# Designing a minibinder against a BrnT family toxin

The target is a bacterial BrnT family toxin.

Target sequence: MKLEWDAAKAALNLQKHGVAFEDATRVFLDGGRIESYDGREAYGEDRWATIGQVYTAVLYVVYTVRHEDTIRIISARRALSHEQKQYREANA

Starting binder sequence: SEEAIREFARAVKEGDRRAILRLLYEAKSVKEFEEILEILESFGYKIRMDGDSLLIKKGSNKLLFEFVGEEGKELKRSAKEYLRRR

Computed backbone of the complex, before any changes:
Amino acid sequence: MKLEWDAAKAALNLQKHGVAFEDATRVFLDGGRIESYDGREAYGEDRWATIGQVYTAVLYVVYTVRHEDTIRIISARRALSHEQKQYREANA
Amino acid sequence: SEEAIREFARAVKEGDRRAILRLLYEAKSVKEFEEILEILESFGYKIRMDGDSLLIKKGSNKLLFEFVGEEGKELKRSAKEYLRRR
Repeated sequence: MKLEWDAAKAALNLQKHGVAFEDATRVFLDGGRIESYDGREAYGEDRWATIGQVYTAVLYVVYTVRHEDTIRIISARRALSHEQKQYREANA
Repeated sequence: SEEAIREFARAVKEGDRRAILRLLYEAKSVKEFEEILEILESFGYKIRMDGDSLLIKKGSNKLLFEFVGEEGKELKRSAKEYLRRR
């Protein structure tokens, strides 16, 4: 699995959400993470989302899948209260 | 369609979470959607309502299907009825 992102988007994401994409990559190491579909308008490119734990936080990470199993991170933020509940219940 | 169902059964057998989600969102009818839920359960997935979503899980494979729009309302009713009667 390869990981990539746009450096400018990573900087904006850190500024807006306080989450570094470098840390967000660790969400894919969480065996308890929940996968979902994020985009309804993805012509030619589906956007996926995962809810998973990184350190002590639960994150919501949006990504696309490129060729050769490359994951491109689009955004990352702390999970909202209802998303954290979904994560806890799925892992209970 | 039968070909779509066979493709879905293959994805379910392989545990391909993104393929499963894609095929769920591409279901063309309430009947096809219910057939997909039946296949998931036959492979050992547990399915329950979670607000405006279905939580679908088997071991470490966890998926969240979100009911969206007017089409989603009909699918949500169908899913509730399916889960009630099984």

All structures and binding effects described here are predicted by computation, and none has been measured.

## Variant 1

Three binder residues change: leucine 21 to aspartate, leucine 55 to aspartate and leucine 63 to isoleucine. Leu21 rests against target Glu35, Ser36 and Trp48, Leu55 meets target Ala90, and Leu63 grazes target Ile34 and Glu35.

Predicted affinity decreases sharply, so the starting design remains the current lead. No reliable bound arrangement emerges, plausibly because two hydrophobic contacts become negative charges near acidic target residues.

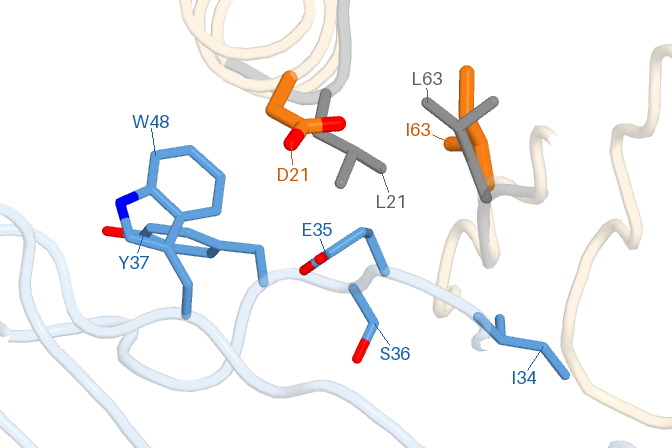
Leucine 21 to aspartate and leucine 63 to isoleucine, overlaid on the earlier pose near target Glu35 and Trp48, with old side chains gray, new ones orange and target residues blue. Dashes in these pictures mark polar contacts in a single prediction; a bond that most other predictions lack is treated as absent in the text.

## Variant 2

The mutations are arginine 17 to asparagine, leucine 55 to arginine and lysine 57 to methionine. Arg17 hydrogen-bonds to the target's Arg33 backbone and lies against its Glu35. Leu55 touches target Ala90, whose backbone accepts a hydrogen bond from Lys57.

Predicted binding is much weaker. The binder cannot be placed with confidence, so no contacts are available to explain the loss.

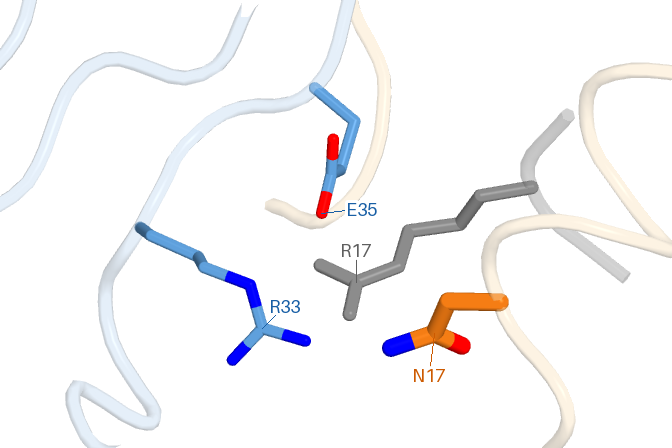
Arginine 17 to asparagine, with target Arg33 and Glu35.

## Variant 3

This variant changes arginine 18 to leucine and serine 60 to histidine. Arg18 leans on target Trp48 and Val65 and hydrogen-bonds to target Tyr63, while Ser60, in a loop, skims target Gly31 and Arg33.

Predicted affinity decreases. His60 gains a hydrogen bond to the target's Gly31 backbone, but Leu18 keeps only the Trp48 contact. Losing arginine's reach and polar tip probably outweighs the gain.

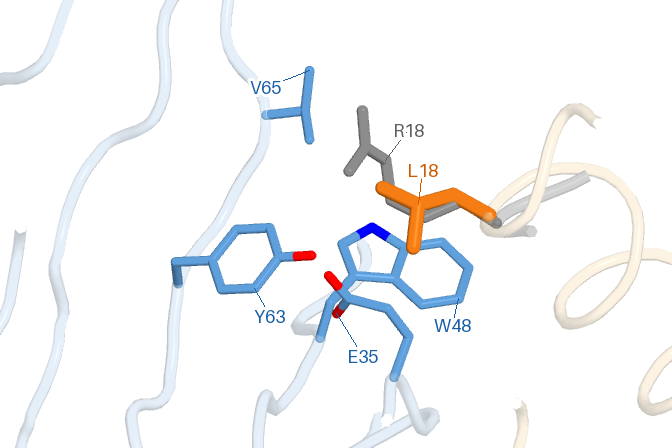
Arginine 18 to leucine, with target Trp48, Tyr63 and Val65.

## Variant 4

Lysine 13 to arginine, arginine 48 to lysine and aspartate 50 to serine come together. Lys13 has no steady target contact. On the binder's first strand, Arg48 hydrogen-bonds to the backbone of target Glu89, and Asp50 sits near that glutamate's negative charge.

Predicted affinity increases, making this the current lead. Lys48 forms a salt bridge with Glu89, Ser50 hydrogen-bonds to it, and binder Leu55 now touches it too. Replacing repulsion with attraction is the likely benefit, though this variant isolates none of the mutations.

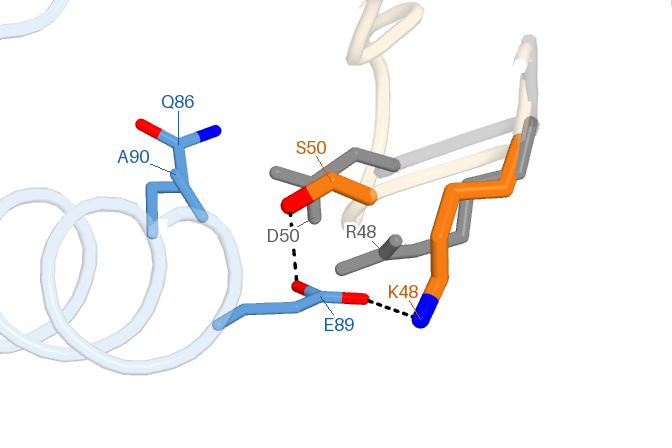
Aspartate 50 to serine and arginine 48 to lysine, with target Gln86, Glu89 and Ala90.

## Variant 5

Here the mutations are leucine 55 to lysine and leucine 64 to threonine. Leu55 covers target Glu89 and Ala90. Leu64 touches target Gln86 and pairs backbone to backbone with target Glu35.

Predicted binding is far weaker. Thr64 keeps the pairing and hydrogen-bonds to Gln86, but Lys55 also shifts to Gln86, and binder Ser50 loses its bond to Glu89. This target helix may need nonpolar cover that the new residues supply poorly.

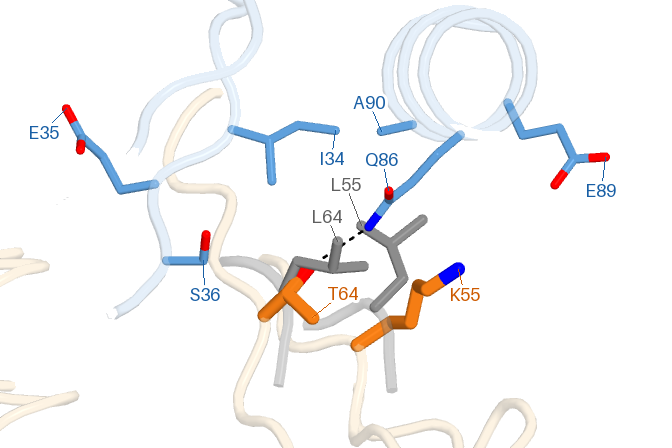
Leucine 64 to threonine and leucine 55 to lysine, with target Glu35, Gln86, Glu89 and Ala90.

## Variant 6

Leucine 63 to isoleucine is paired with tyrosine 82 to tryptophan. Leu63 only brushes target Ile34 and Glu35, and Tyr82, on the binder's fourth helix, makes no lasting target contact.

Predicted binding is stronger, and both mutations join the current lead. The contacts are unchanged and do not explain why. One possibility is that β-branched isoleucine steadies the strand that pairs with the target.

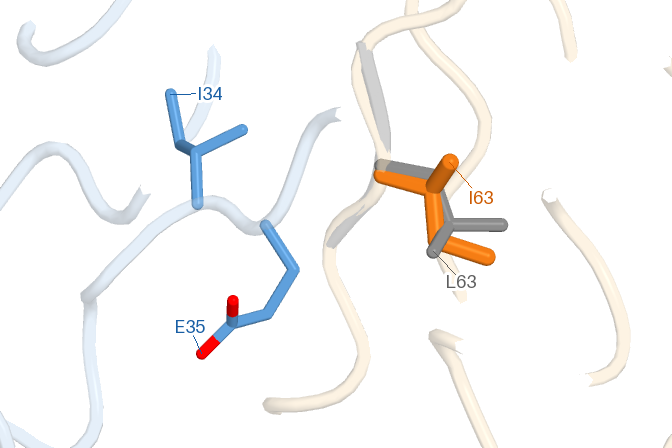
Leucine 63 to isoleucine, with target Ile34 and Glu35.

## Variant 7

This variant takes serine 60 to glutamine, lysine 62 to tryptophan and leucine 64 to arginine. Ser60 skims target Gly31 and Arg33, and Leu64 touches target Gln86. Lys62 lies along target Gly32, Ile34 and Ala90, hydrogen-bonding to Asn91 and the Ala90 backbone.

Predicted affinity decreases greatly. Backbone pairing with target Glu35 survives, and Arg64 adds hydrogen bonds to target Ser36 and Gln86. However, Trp62 loses Gly32 and Asn91, and binder Leu55 and Lys57 lose their hold on Ala90. The bulkier residues may push the target helix away.

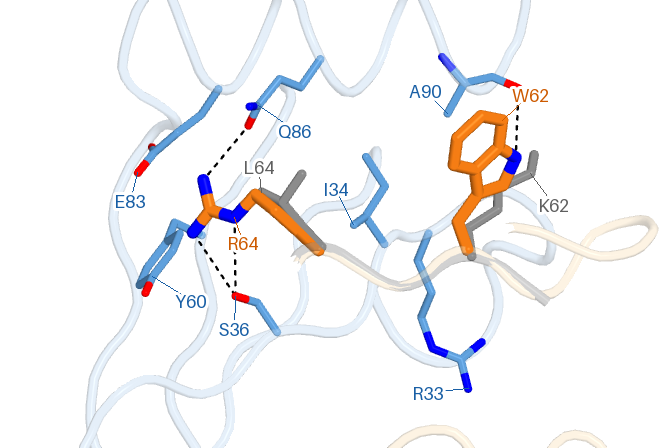
Lysine 62 to tryptophan and leucine 64 to arginine, with target Ile34, Ser36, Gln86 and Ala90.

## Variant 8

The single mutation is arginine 22 to isoleucine. Arg22, on the binder's second helix, forms a salt bridge with target Asp46 and rests on target Trp48.

Predicted affinity is essentially unchanged, and the current lead keeps arginine. Ile22 retains the Trp48 contact without the salt bridge, suggesting that the charge pair adds little.

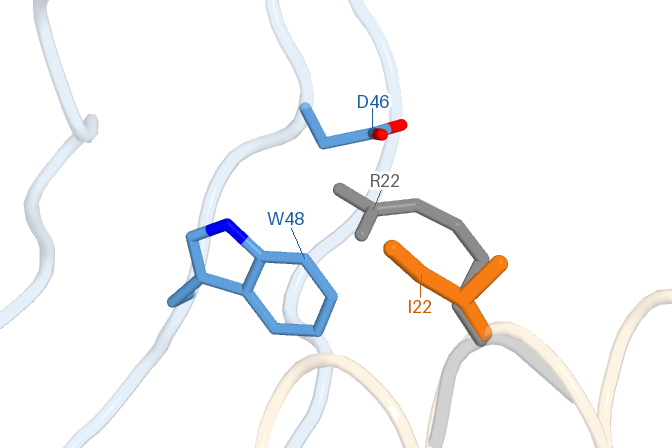
Arginine 22 to isoleucine, with target Asp46 and Trp48.

## Variant 9

The mutations are lysine 48 to arginine, serine 50 to glutamine and leucine 64 to phenylalanine. In the current lead, Lys48 only grazes target Glu89. Ser50 hydrogen-bonds to Glu89 and, through its backbone, to target Gln86, which Leu64 also touches.

Predicted binding is much weaker. Arg48 stays marginal and Phe64 adds contact with target Ile34. Gln50 bonds to the Gln86 backbone but misses Glu89, and binder Lys62 loses its bond to target Ala90. Larger side chains may fit poorly against this helix.

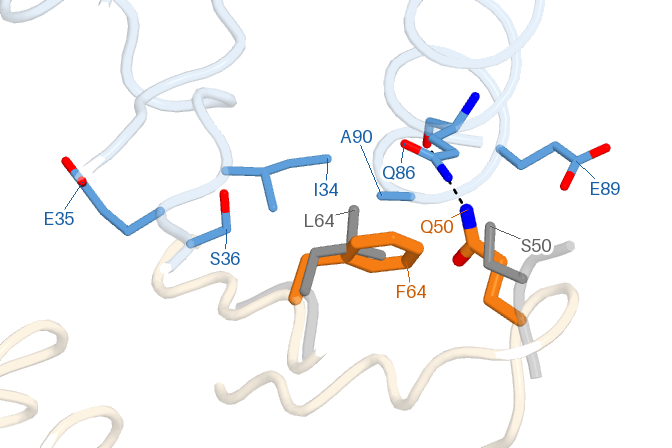
Leucine 64 to phenylalanine and serine 50 to glutamine, with target Ile34, Gln86 and Glu89.

## Variant 10

Two third-strand residues change: lysine 62 to methionine and leucine 64 to tyrosine. Lys62 hydrogen-bonds to target Ala90 and Asn91, while Leu64 sits against target Gln86.

A large decrease in predicted affinity follows. Tyr64 reaches target Ser36 and hydrogen-bonds to Gln86. Met62 preserves lysine's packing and backbone pairing but loses the Ala90 and Asn91 bonds. Lysine's amino group probably matters, although tyrosine's bulk could also be responsible.

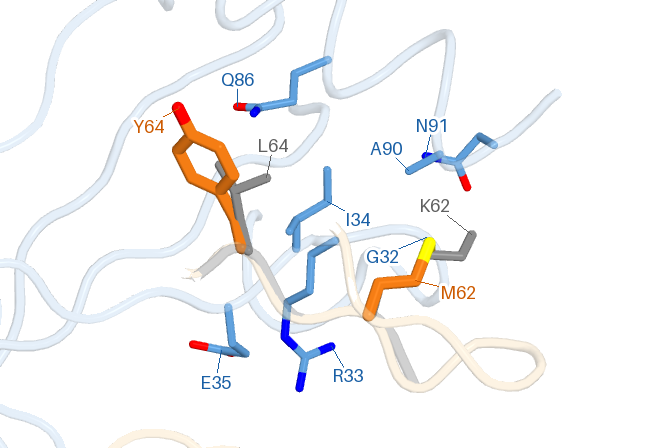
Lysine 62 to methionine and leucine 64 to tyrosine, with target Ile34, Gln86, Ala90 and Asn91.

## Variant 11

The only mutation is serine 50 to aspartate, restoring the starting residue. Ser50 hydrogen-bonds to target Gln86 and Glu89.

Predicted binding is weaker. Asp50 loses both bonds and puts a negative charge beside Glu89, while binder Lys62 loses its bond to target Ala90. Repulsion is the likely cause, and this isolated change suggests that serine contributes to the gain in variant 4.

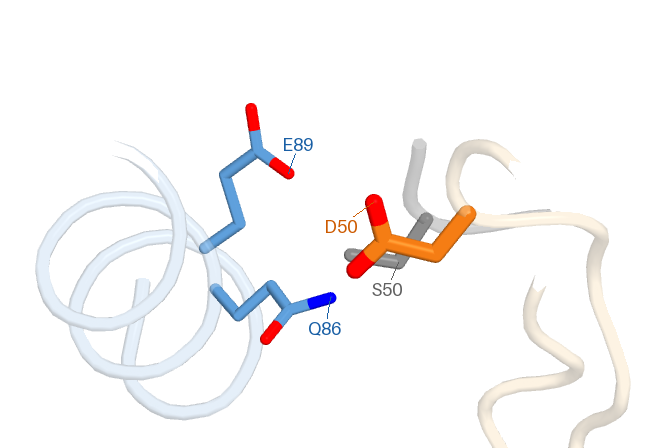
Serine 50 to aspartate, with target Gln86 and Glu89.

## Variant 12

Serine 50 to aspartate now accompanies methionine 49 to valine and leucine 64 to isoleucine. Met49 has no steady target contact, Ser50 bonds to target Gln86 and Glu89, and Leu64 touches Gln86.

Predicted affinity decreases. Val49 remains uninvolved, Ile64 adds contact with target Ile34, and binder Ser53 gains a hydrogen bond to Gln86. These additions apparently fail to offset Asp50 facing Glu89 again.

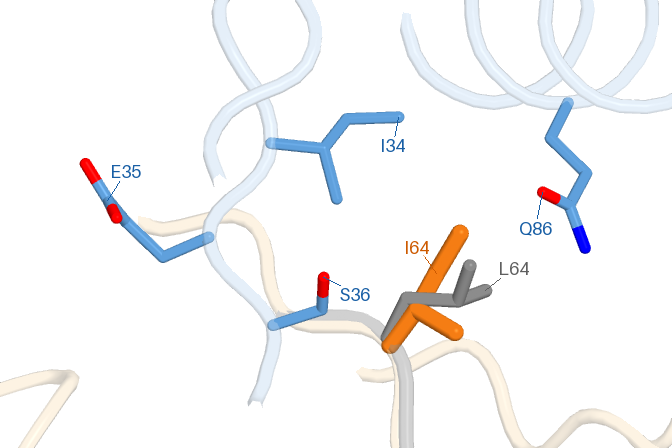
Leucine 64 to isoleucine, with target Ile34, Glu35 and Gln86.

## Variant 13

This variant changes lysine 57 to valine on the binder's second strand. Lys57 hydrogen-bonds to the backbone of target Ala90.

Predicted affinity increases, and Val57 enters the current lead. It trades the hydrogen bond for nonpolar contact with Ala90. Valine favors strands and costs less to remove from water than lysine, either of which could explain the gain.

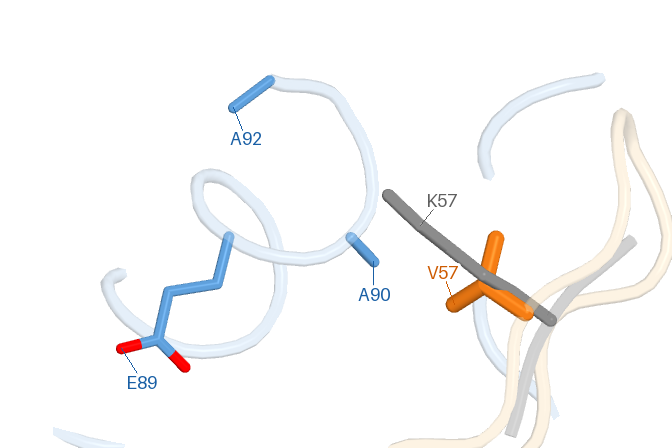
Lysine 57 to valine, with target Glu89, Ala90 and Ala92.

## Variant 14

The mutations are arginine 18 to valine, leucine 21 to asparagine and serine 50 to arginine. Arg18 contacts target Trp48, Tyr63 and Val65, Leu21 contacts target Glu35, Ser36 and Trp48, and Ser50 bonds to target Gln86 and Glu89.

Predicted binding is far weaker, with no trustworthy model of the complex. Disturbing both the target's sheet surface and its helix contacts may leave too little to anchor the binder.

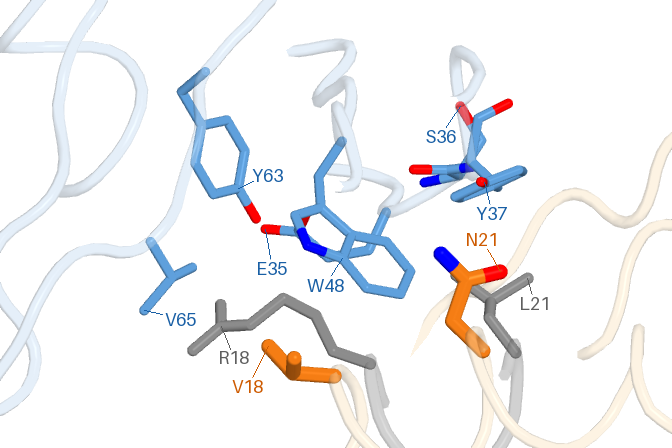
Leucine 21 to asparagine and arginine 18 to valine, overlaid on the earlier pose near target Trp48, Tyr63 and Val65.

## Variant 15

This variant combines valine 57 to arginine, isoleucine 63 to leucine and serine 78 to tyrosine. Val57 rests on target Ala90, Ile63 brushes target Ile34 and Glu35, and Ser78 has no persistent target contact.

The result is a decrease in predicted affinity. Arg57 hydrogen-bonds to the target backbone at Glu89 and Ala90, Leu63 and Tyr78 add no contacts, and binder Arg17 loses its bond to target Arg33. This fits a preference for nonpolar contact at position 57, though the other mutations may contribute.

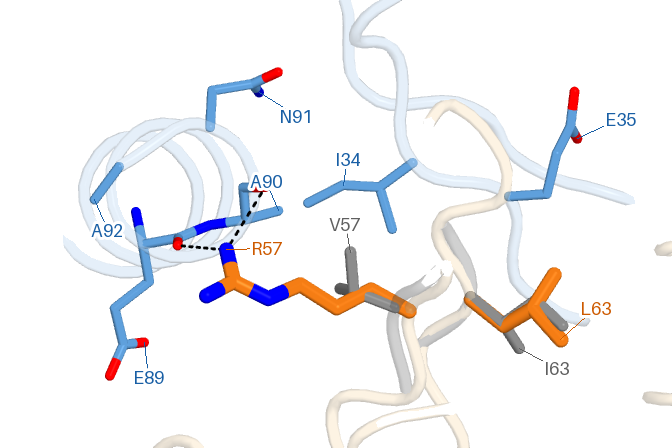
Valine 57 to arginine and isoleucine 63 to leucine, with target Ile34, Glu35, Glu89 and Ala90.

## Variant 16

One loop residue changes: valine 68 to isoleucine. Val68 makes no steady contact with the target.

Predicted binding stays about the same, and the mutation is not kept. Ile68 is equally uninvolved, so its extra carbon probably has little to act on.

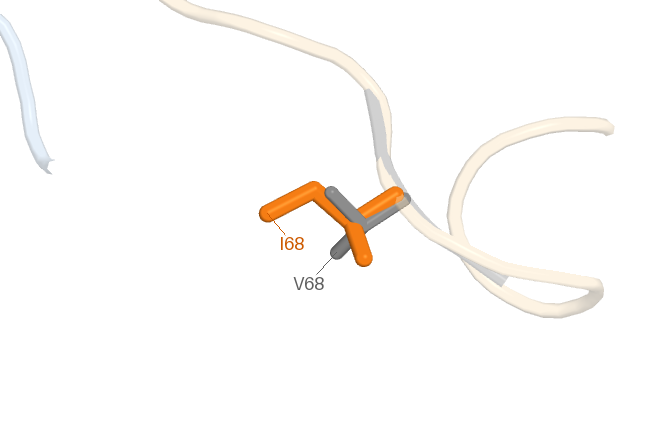
Valine 68 to isoleucine, with no target residue near enough to draw.

## Variant 17

The mutations are serine 50 to asparagine, valine 57 to lysine and lysine 73 to glutamate. Ser50 bonds to target Gln86 and Glu89, Val57 touches target Ala90, and Lys73 has no regular target partner.

Predicted affinity decreases steeply. Asn50 touches Gln86 without serine's hydrogen bonds, Lys57 returns to the Ala90 backbone, and Glu73 finds no partner. Binder Leu55 loses Glu89, and binder Lys62 loses target Gly32 and its Ala90 bond. Together the mutations seem to loosen the fit along the target helix.

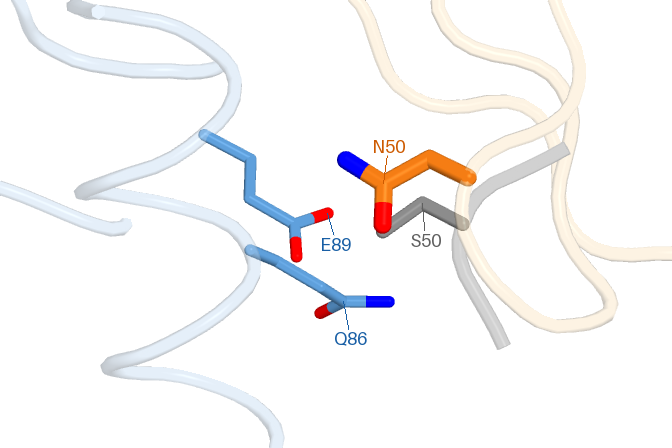
Serine 50 to asparagine, with target Gln86 and Glu89.

## The resulting design

Variant 13 is the best overall, with a confidently modelled interface and much stronger predicted binding than the start. It carries Arg13, Lys48 and Ser50 from variant 4, Ile63 and Trp82 from variant 6, and its own Val57.

Final binder sequence: SEEAIREFARAVREGDRRAILRLLYEAKSVKEFEEILEILESFGYKIKMSGDSLLIVKGSNKILFEFVGEEGKELKRSAKEWLRRR

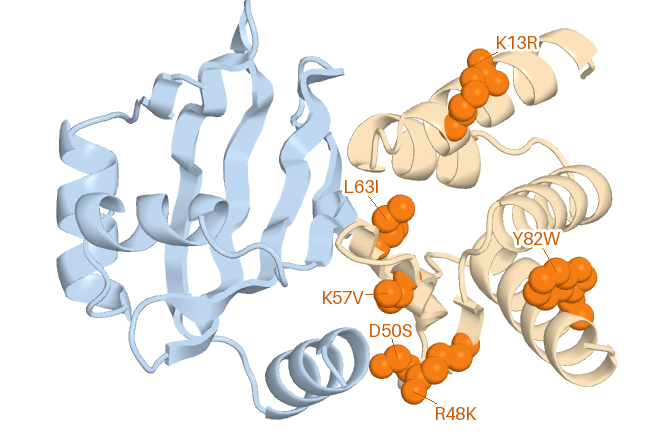
The whole final complex, with the target pale blue, the binder pale orange and side chains that differ from the start as orange spheres.

## What this target wants

Against the target helix around Gln86, Glu89 and Ala90, the predictions favor a small, neutral hydrogen-bonding residue at binder position 50 and a compact nonpolar one at 57. Single mutations support serine and valine respectively.

Evidence from combined mutations is less direct, but favors keeping Leu55 against that helix, along with Lys62 and Leu64, whose backbones pair with target Glu35. On the binder's second helix, it favors long, polar Arg17 and Arg18 and hydrophobic Leu21, the latter two resting on target Trp48. Position 22 tolerates isoleucine, while Tyr25, against target Tyr37, is untested.

The predictions argue against aspartate or larger residues at 50, charges at 55 or 57, polar residues at 21, and bulky ones at 62 or 64. Extra hydrogen bonds alone do not ensure higher predicted affinity.